# Refining a minibinder against a bacterial monooxygenase

The starting design is a helical minibinder of 78 residues, modelled against a monooxygenase from an Alphaproteobacteria bacterium.

Target sequence: MIIAVVEIQMPPQMRRADIVAVFRDYGPKWHKVPGLIRKYYTLGDHHDTGGVFLWQSRAAAEAAYADPAWHKLIQERYGASPRVTYYDIPVIVDNEAGRLECQDVPQDEPIAAE

Starting binder: MSFEETQKKLIKKLEDSLNGKELSEEEKKEYKEVIEIVKGRLPRHIRLKNFLKKLKKAGEKEEAKLLEKFIKDFFGFI

Computed backbone of the complex, before any changes:
Amino acid sequence: MIIAVVEIQMPPQMRRADIVAVFRDYGPKWHKVPGLIRKYYTLGDHHDTGGVFLWQSRAAAEAAYADPAWHKLIQERYGASPRVTYYDIPVIVDNEAGRLECQDVPQDEPIAAE
Amino acid sequence: MSFEETQKKLIKKLEDSLNGKELSEEEKKEYKEVIEIVKGRLPRHIRLKNFLKKLKKAGEKEEAKLLEKFIKDFFGFI
Repeated sequence: MIIAVVEIQMPPQMRRADIVAVFRDYGPKWHKVPGLIRKYYTLGDHHDTGGVFLWQSRAAAEAAYADPAWHKLIQERYGASPRVTYYDIPVIVDNEAGRLECQDVPQDEPIAAE
Repeated sequence: MSFEETQKKLIKKLEDSLNGKELSEEEKKEYKEVIEIVKGRLPRHIRLKNFLKKLKKAGEKEEAKLLEKFIKDFFGFI
């Protein structure tokens, strides 16, 4: 499992009520997306919008969000450049289930290069 | 049909209705406002959806079809 975070700085004319209505109207089509486990549509404090998504695999997430055509559509419609960040999930603390879950992730690389 | 073609056809159809149909002053105001929203690609999802409902209720099938496609093409990939 991996997390994808999508951040889109919507134009200043976009009202919060309008984007909530968009999420409600178009969210249901994501029920049919292969590899998507859970999707949170989000509103940030500074016109940041987008979502946090739990995916079965990185390949499934990249099929949705690494597509240059999707980035181009967001730019053409809203004048925004989406930022997509992918996160491995080595450990999950699940208090609802009362479990600690561990996953194999790449570990032989430095966290950051300067 | 491209987003630009849908936008142009929608504007033309709405302008033809504004100029050629018997509309109340309130209806004319709504048409003018929606035309400006569509021309400017303003992100007014709720307002466009409300006008779509009015077009459907009034039996304006072709205008409703074009507006519905425009809304989907504008907002539907988020």

All structures and binding outcomes here come from computation, not measurement.

The binder sits on the target mainly through two segments. In the first, its loop residues P43 and R44 meet target Q13 to R15, while H45, I46 and K49 of its third helix face the target helix from A17 to D25. In the second, F74 and F75 of its fourth helix and the tail ending in F77 and I78 lie among largely aromatic and aliphatic target residues.

Each variant is built on the running best and compared with it. Changes always refer to binder positions.

## 1. R44->Y/I71->W

For R44->Y/I71->W, predicted binding to the target is far lower. Binder R44 rests against target R15 despite their like charges, and I71, in the fourth helix, only grazes target Y26. With aromatic rings at both positions, no reliable pose emerges. Removing a possible charge repulsion is not enough here, and either change could be responsible.

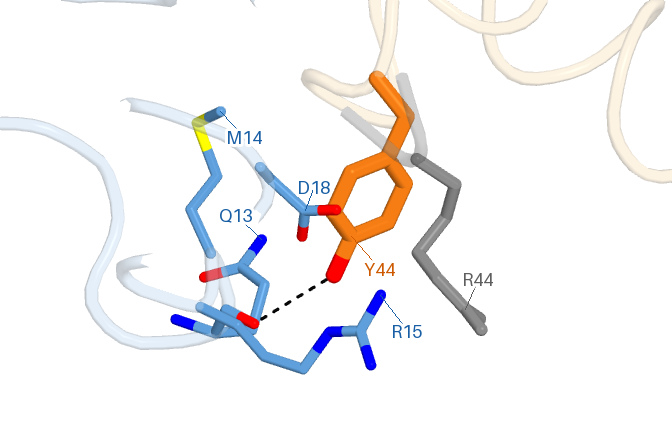
R44->Y near target Q13, M14, R15 and D18, with the old side chain gray, the new one orange and target residues blue. Throughout, dashed lines are the polar contacts of just the one model drawn; the text follows the consensus of the predictions, so the two can differ.

## 2. F74->L/F75->L

Computed affinity following F74->L/F75->L turns out much lower. Binder F74 lies against target R77 and Y78, and F75 against target V22. Leucine keeps both positions hydrophobic, yet the binder can no longer be placed with confidence. The flat surface of one or both rings may matter.

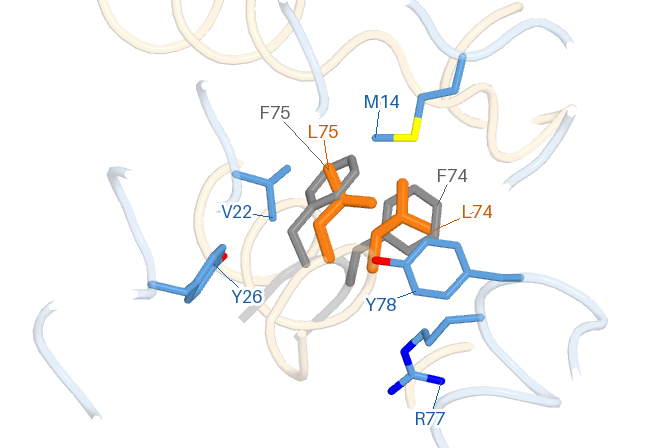
F74->L/F75->L with target V22, Y26, R77 and Y78.

## 3. R41->N/P43->T

Given R41->N/P43->T, the model expects greatly diminished binding. In the binder's loop, R41 sits near the similarly charged target R77, and P43 touches target Q13 and M14. The variant has no dependable pose. Losing proline could loosen the loop, but the two effects cannot be separated.

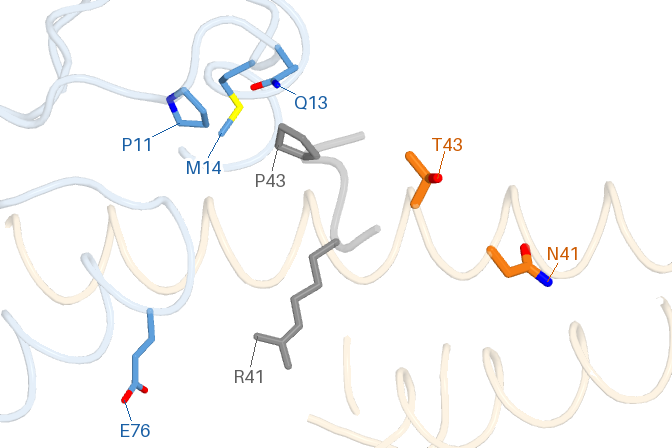
R41->N/P43->T laid onto the earlier pose, near target P11, Q13, M14 and E76.

## 4. F3->D/I71->E

The binder is changed by F3->D/I71->E, and severe impairment of predicted binding follows. Binder F3, in the first helix, leans on target R77. Aspartate could in principle pair with that arginine, but the modelled placement becomes uncertain. Replacing two hydrophobic side chains with acids may cost packing, possibly within the binder itself.

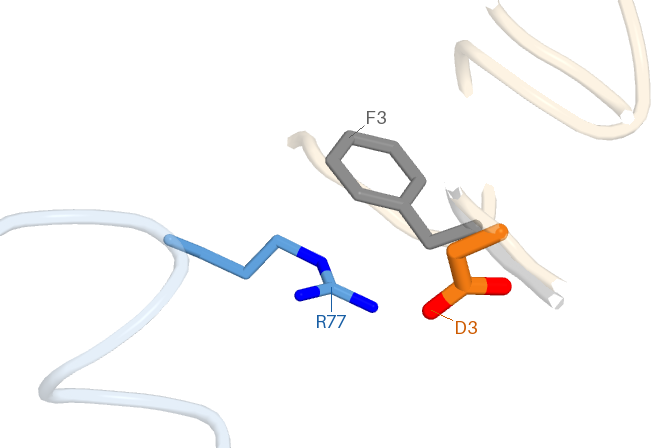
F3->D laid onto the earlier pose, beside target R77.

## 5. F74->H

F74->H against the running best gives a large predicted advantage to the running best. Binder F74 contacts target R77 and Y78, with a backbone hydrogen bond to the latter. Histidine keeps a ring but yields no trustworthy pose, suggesting that this spot prefers a larger, less polar one.

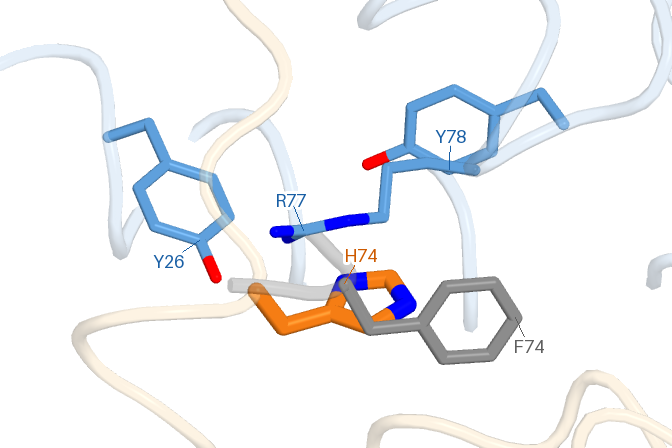
F74->H with target Y26, R77 and Y78.

## 6. K72->V/F77->Y

Modelling K72->V/F77->Y against the target places it above the running best. Binder position 72, in the fourth helix, merely brushes target Y26 before and after. In the tail, Y77 keeps the backbone hydrogen bond to target W70 and the contact with L73, but gives up target I74, R77 and Y78.

Its neighbors adjust. Binder F75 gains contact with target Y26 and a backbone hydrogen bond to target Y78, which binder F74 releases, while binder I78 trades target M10 for I8. This rearrangement may underlie the gain, though neither change can be credited alone. Both are carried forward.

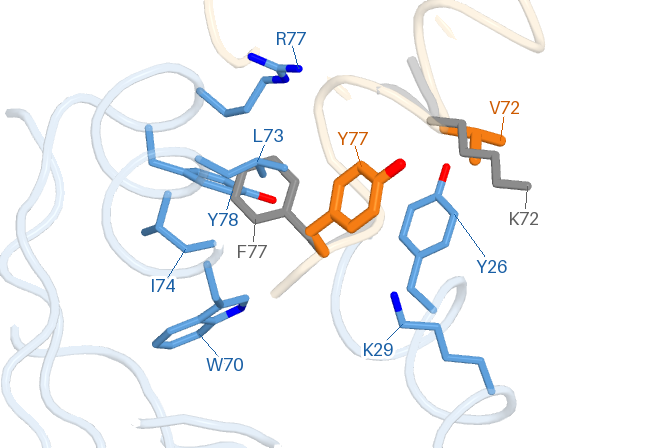
K72->V/F77->Y with target Y26, K29, W70, L73, I74, R77 and Y78.

## 7. P43->K/I46->R

For P43->K/I46->R, expected binding is far lower. Binder P43 meets target Q13 and M14, while I46 covers target A17, D18 and A21. Although arginine might complement that aspartate, no convincing pose results. Long charged chains may be poor substitutes for compact nonpolar ones here.

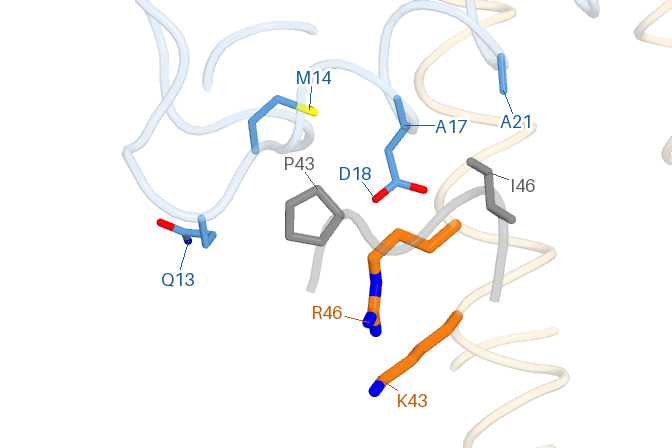
P43->K/I46->R laid onto the earlier pose, near target Q13, M14, A17, D18 and A21.

## 8. I78->R

Predicted affinity following I78->R turns out much lower. The binder's last residue nestles against target I8, F23 and Y78, and its backbone hydrogen-bonds to Y41 on a target strand. With arginine the pose is unresolved, plausibly because a charge is costly to bury in this hydrophobic pocket.

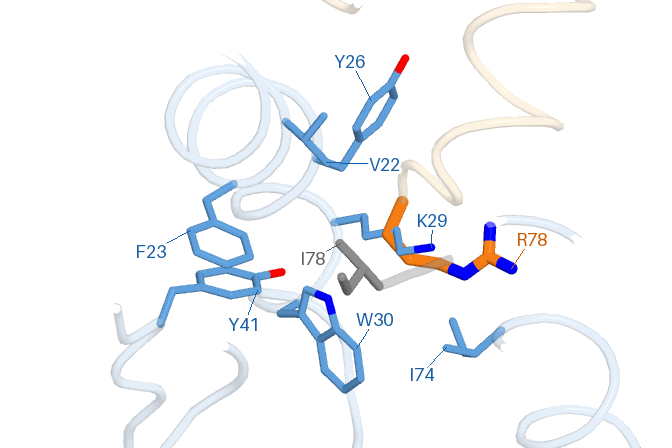
I78->R laid onto the earlier pose, among target V22, F23, Y26, K29, W30 and Y41.

## 9. P43->Y/K49->Y

Given P43->Y/K49->Y, the model expects sharply diminished binding. The changes remove the binder's proline beside target Q13 and M14 and its lysine's salt bridge to target D25, leaving no secure placement. Every variant so far without P43 has fared badly, though always with a second change.

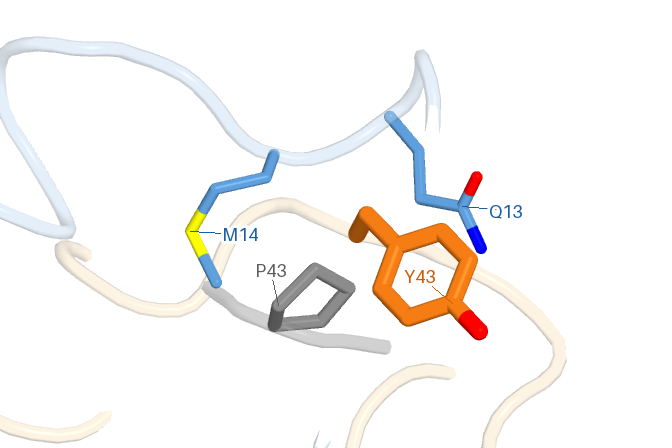
P43->Y laid onto the earlier pose, beside target Q13 and M14.

## 10. R41->K

The binder is changed by R41->K, and the computed result is a large impairment. Binder R41 starts out close to target R77, and lysine preserves its positive charge, yet the model cannot settle on a pose. The contacts do not explain this sensitivity.

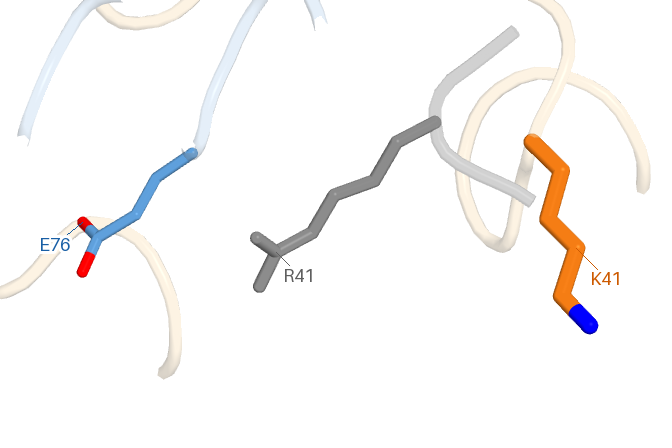
R41->K laid onto the earlier pose, near target E76.

## 11. I71->K

Between I71->K and the running best, the prediction strongly favors the running best. Binder I71 hardly reaches target Y26, but lysine there leaves the complex poorly defined. Together with the tryptophan and glutamate variants, this suggests that isoleucine may support the binder's own fold.

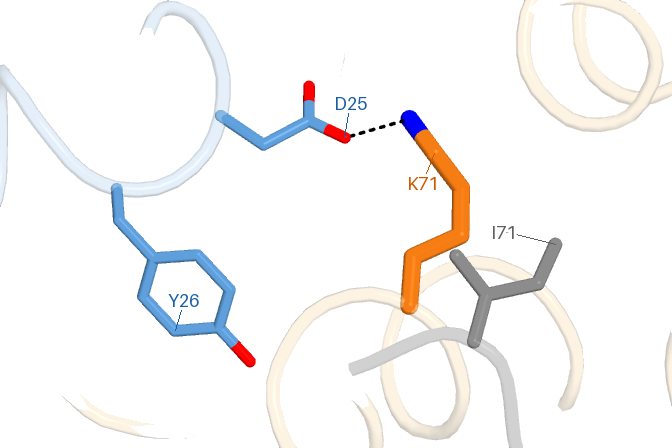
I71->K near target D25 and Y26.

## 12. F75->N

Modelling F75->N places it below the running best. Binder F75 contacts target V22, Y26 and Y78, with a backbone hydrogen bond to Y78. Asparagine still touches the first two and hydrogen-bonds to the third, but no longer packs against it. Binder H45 also loses target Y26, and binder I78 swaps target I8 for V22. The polar bond apparently cannot repay the lost ring.

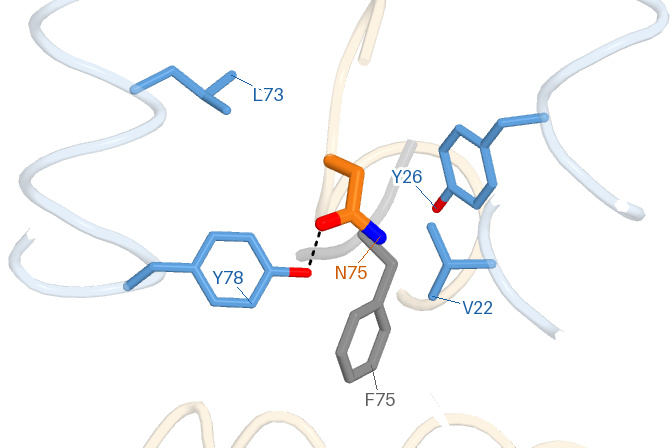
F75->N with target V22, Y26, L73 and Y78.

## 13. F75->L

For F75->L, predicted binding is far lower. Leucine replaces the binder ring lying among target V22, Y26 and Y78, and no credible pose remains. Since it fares worse than asparagine, hydrophobicity alone cannot be the requirement; shape probably matters too.

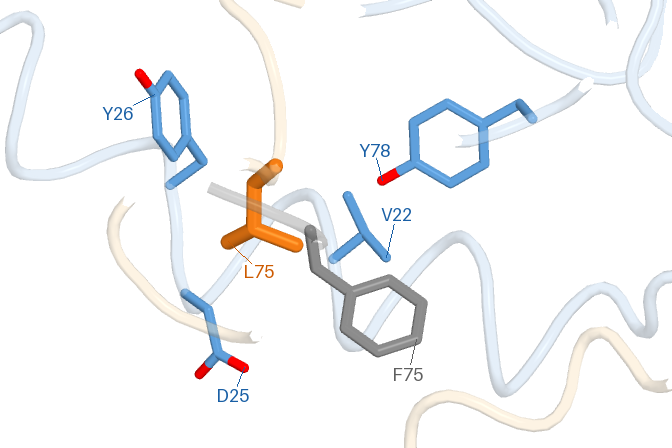
F75->L with target V22, D25, Y26 and Y78.

## 14. H45->Y

Computed affinity following H45->Y turns out higher. Like histidine, binder Y45 lies along target D18, A21, V22 and Y26, hydrogen-bonding to D25 and, through its backbone, to D18. It now presses against D25 as well, so the longer ring seems to cover this helix better while keeping a polar tip.

Elsewhere, binder F74 regains its contact and backbone bond with target Y78, binder I78 regains target M10, and binder R41 moves away from target R77. The predicted gain comes even though binder K49 loses its salt bridge and binder F75 leaves target Y26. Y45 is carried forward.

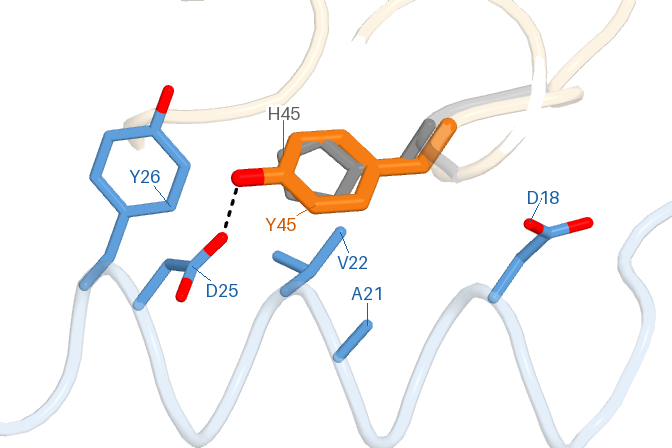
H45->Y with target D18, A21, V22, D25 and Y26.

## 15. Y45->W

Given Y45->W, the model expects greatly diminished binding, with no reliable arrangement of the two chains. Binder Y45 spans target D18 to Y26 and hydrogen-bonds to D25. Tryptophan may be too broad for this surface, or may hold its hydrogen-bond donor in an unsuitable place.

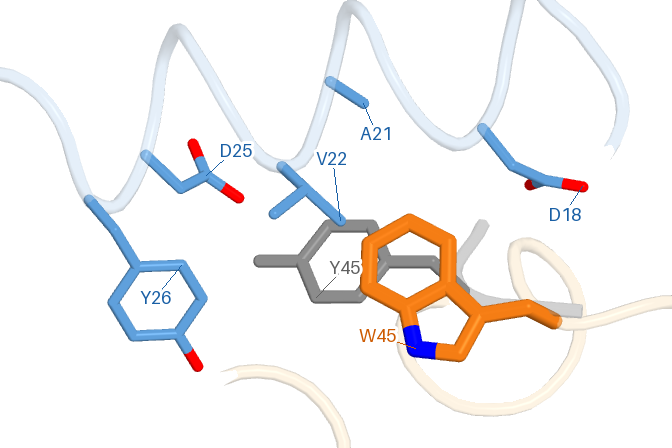
Y45->W laid onto the earlier pose, along target D18, A21, V22, D25 and Y26.

## 16. I46->N/D73->P

The binder is changed by I46->N/D73->P, and predicted binding is impaired. Binder I46 covers target A17, D18 and A21, while the backbone of binder D73 hydrogen-bonds to target R77. The variant adopts a different pose in which neither new residue keeps a lasting contact. Asparagine removes nonpolar surface and proline may distort the fourth helix; either could cause the shift.

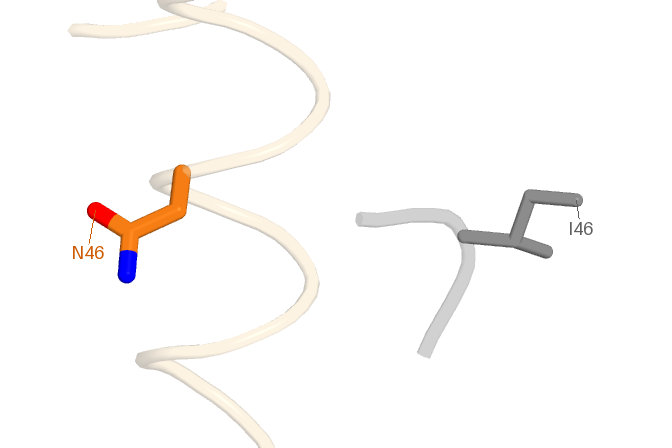
I46->N with the old binder laid onto the new pose, where no target residue is close enough to draw.

## 17. F3->Y/Y45->I

Comparing F3->Y/Y45->I with the running best gives the running best a large computed advantage. The binder ring against target R77 gains a hydroxyl, while position 45 loses both its ring and any side-chain hydrogen bond to target D25. The pose becomes doubtful. Isoleucine is a plausible cause, but it is not tested alone.

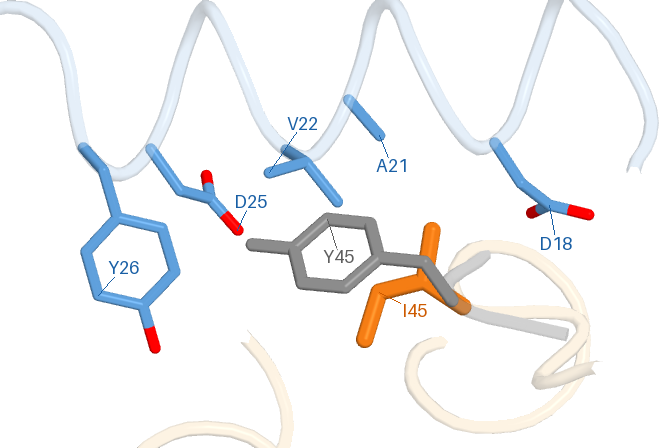
Y45->I with target D18, A21, V22, D25 and Y26.

## 18. F70->Y/I78->W

Modelling F70->Y/I78->W places it above the running best. Binder position 70, in the fourth helix, has no persistent target contact either way. Binder I78 touches target M10 and Y78, whereas W78 also reaches target I8, I19, V22, F23, Y41 and T49. Its backbone hydrogen-bonds to target K29 and W30 instead of Y41, and it adds a hydrogen bond to target Y78. Binder R44 also gains one to the backbone of target Q13.

Fuller occupation of the hydrophobic pocket is a likely explanation, although a contribution from Y70 cannot be excluded. Both changes are carried forward.

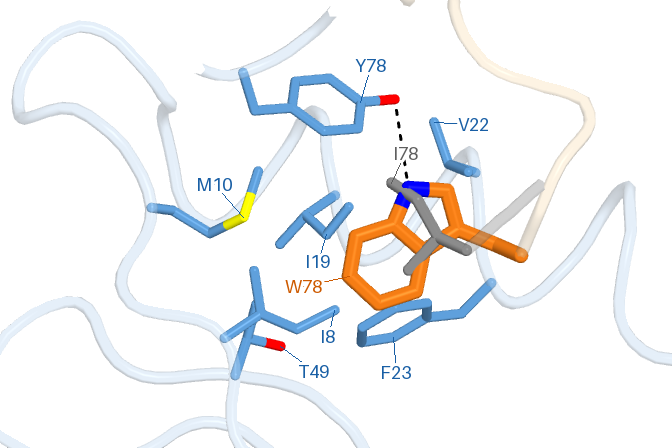
I78->W among target I8, M10, I19, V22, F23, T49 and Y78.

## 19. F74->I

For F74->I, predicted binding is lower. Binder I74 keeps the backbone hydrogen bond to target Y78 but loses the ring's packing against target R77 and Y78, and binder R44 loses its bond to target Q13. As with histidine and leucine, a smaller side chain seems unable to replace phenylalanine.

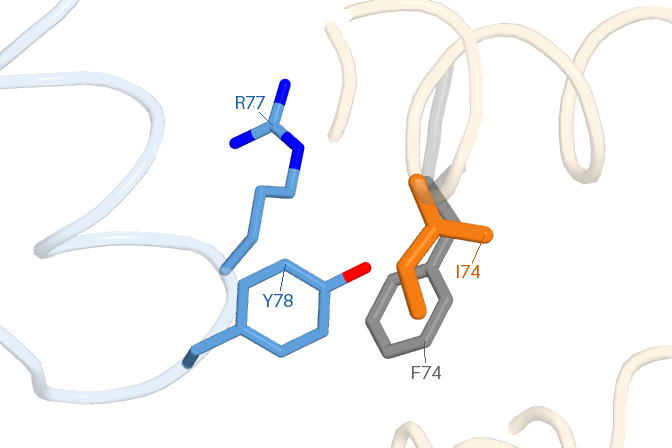
F74->I with target R77 and Y78.

## The final design

The best design overall is variant 18, which carries H45->Y/F70->Y/K72->V/F77->Y/I78->W. It has a confidently modelled interface and is predicted to bind far better than the start.

Final binder: MSFEETQKKLIKKLEDSLNGKELSEEEKKEYKEVIEIVKGRLPRYIRLKNFLKKLKKAGEKEEAKLLEKYIVDFFGYW

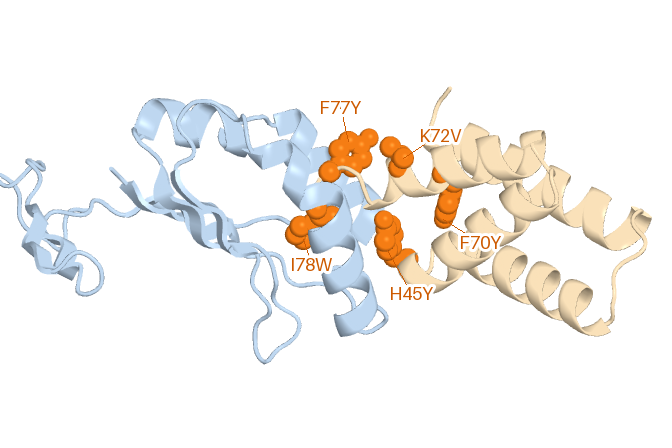
The final complex, with the target pale blue, the binder pale orange and side chains that differ from the start as orange spheres.

## What this target wants

The predictions favor aromatic side chains fitted to each site. At binder position 78, they favor tryptophan in the pocket lined by target I8, M10, I19, V22 and F23. At binder position 45, they favor tyrosine, which lies along the target helix and hydrogen-bonds to its D25. Phenylalanine is preferred at binder positions 74 and 75, against target R77, Y78 and V22. Binder Y77, beside target W70 and L73, is supported only together with V72, just as W78 is tested only with Y70.

Around these anchors, the predictions favor keeping binder R41 and I71, despite their scant target contact. Binder F3, P43, R44, I46 and D73 also look worth keeping, though that evidence comes from paired changes.

The models disfavor arginine in the terminal pocket, smaller side chains at binder positions 74 and 75, and tryptophan at binder position 45. Added charges are never rewarded in these variants, and the salt bridge to target D25 appears dispensable once binder Y45 is present.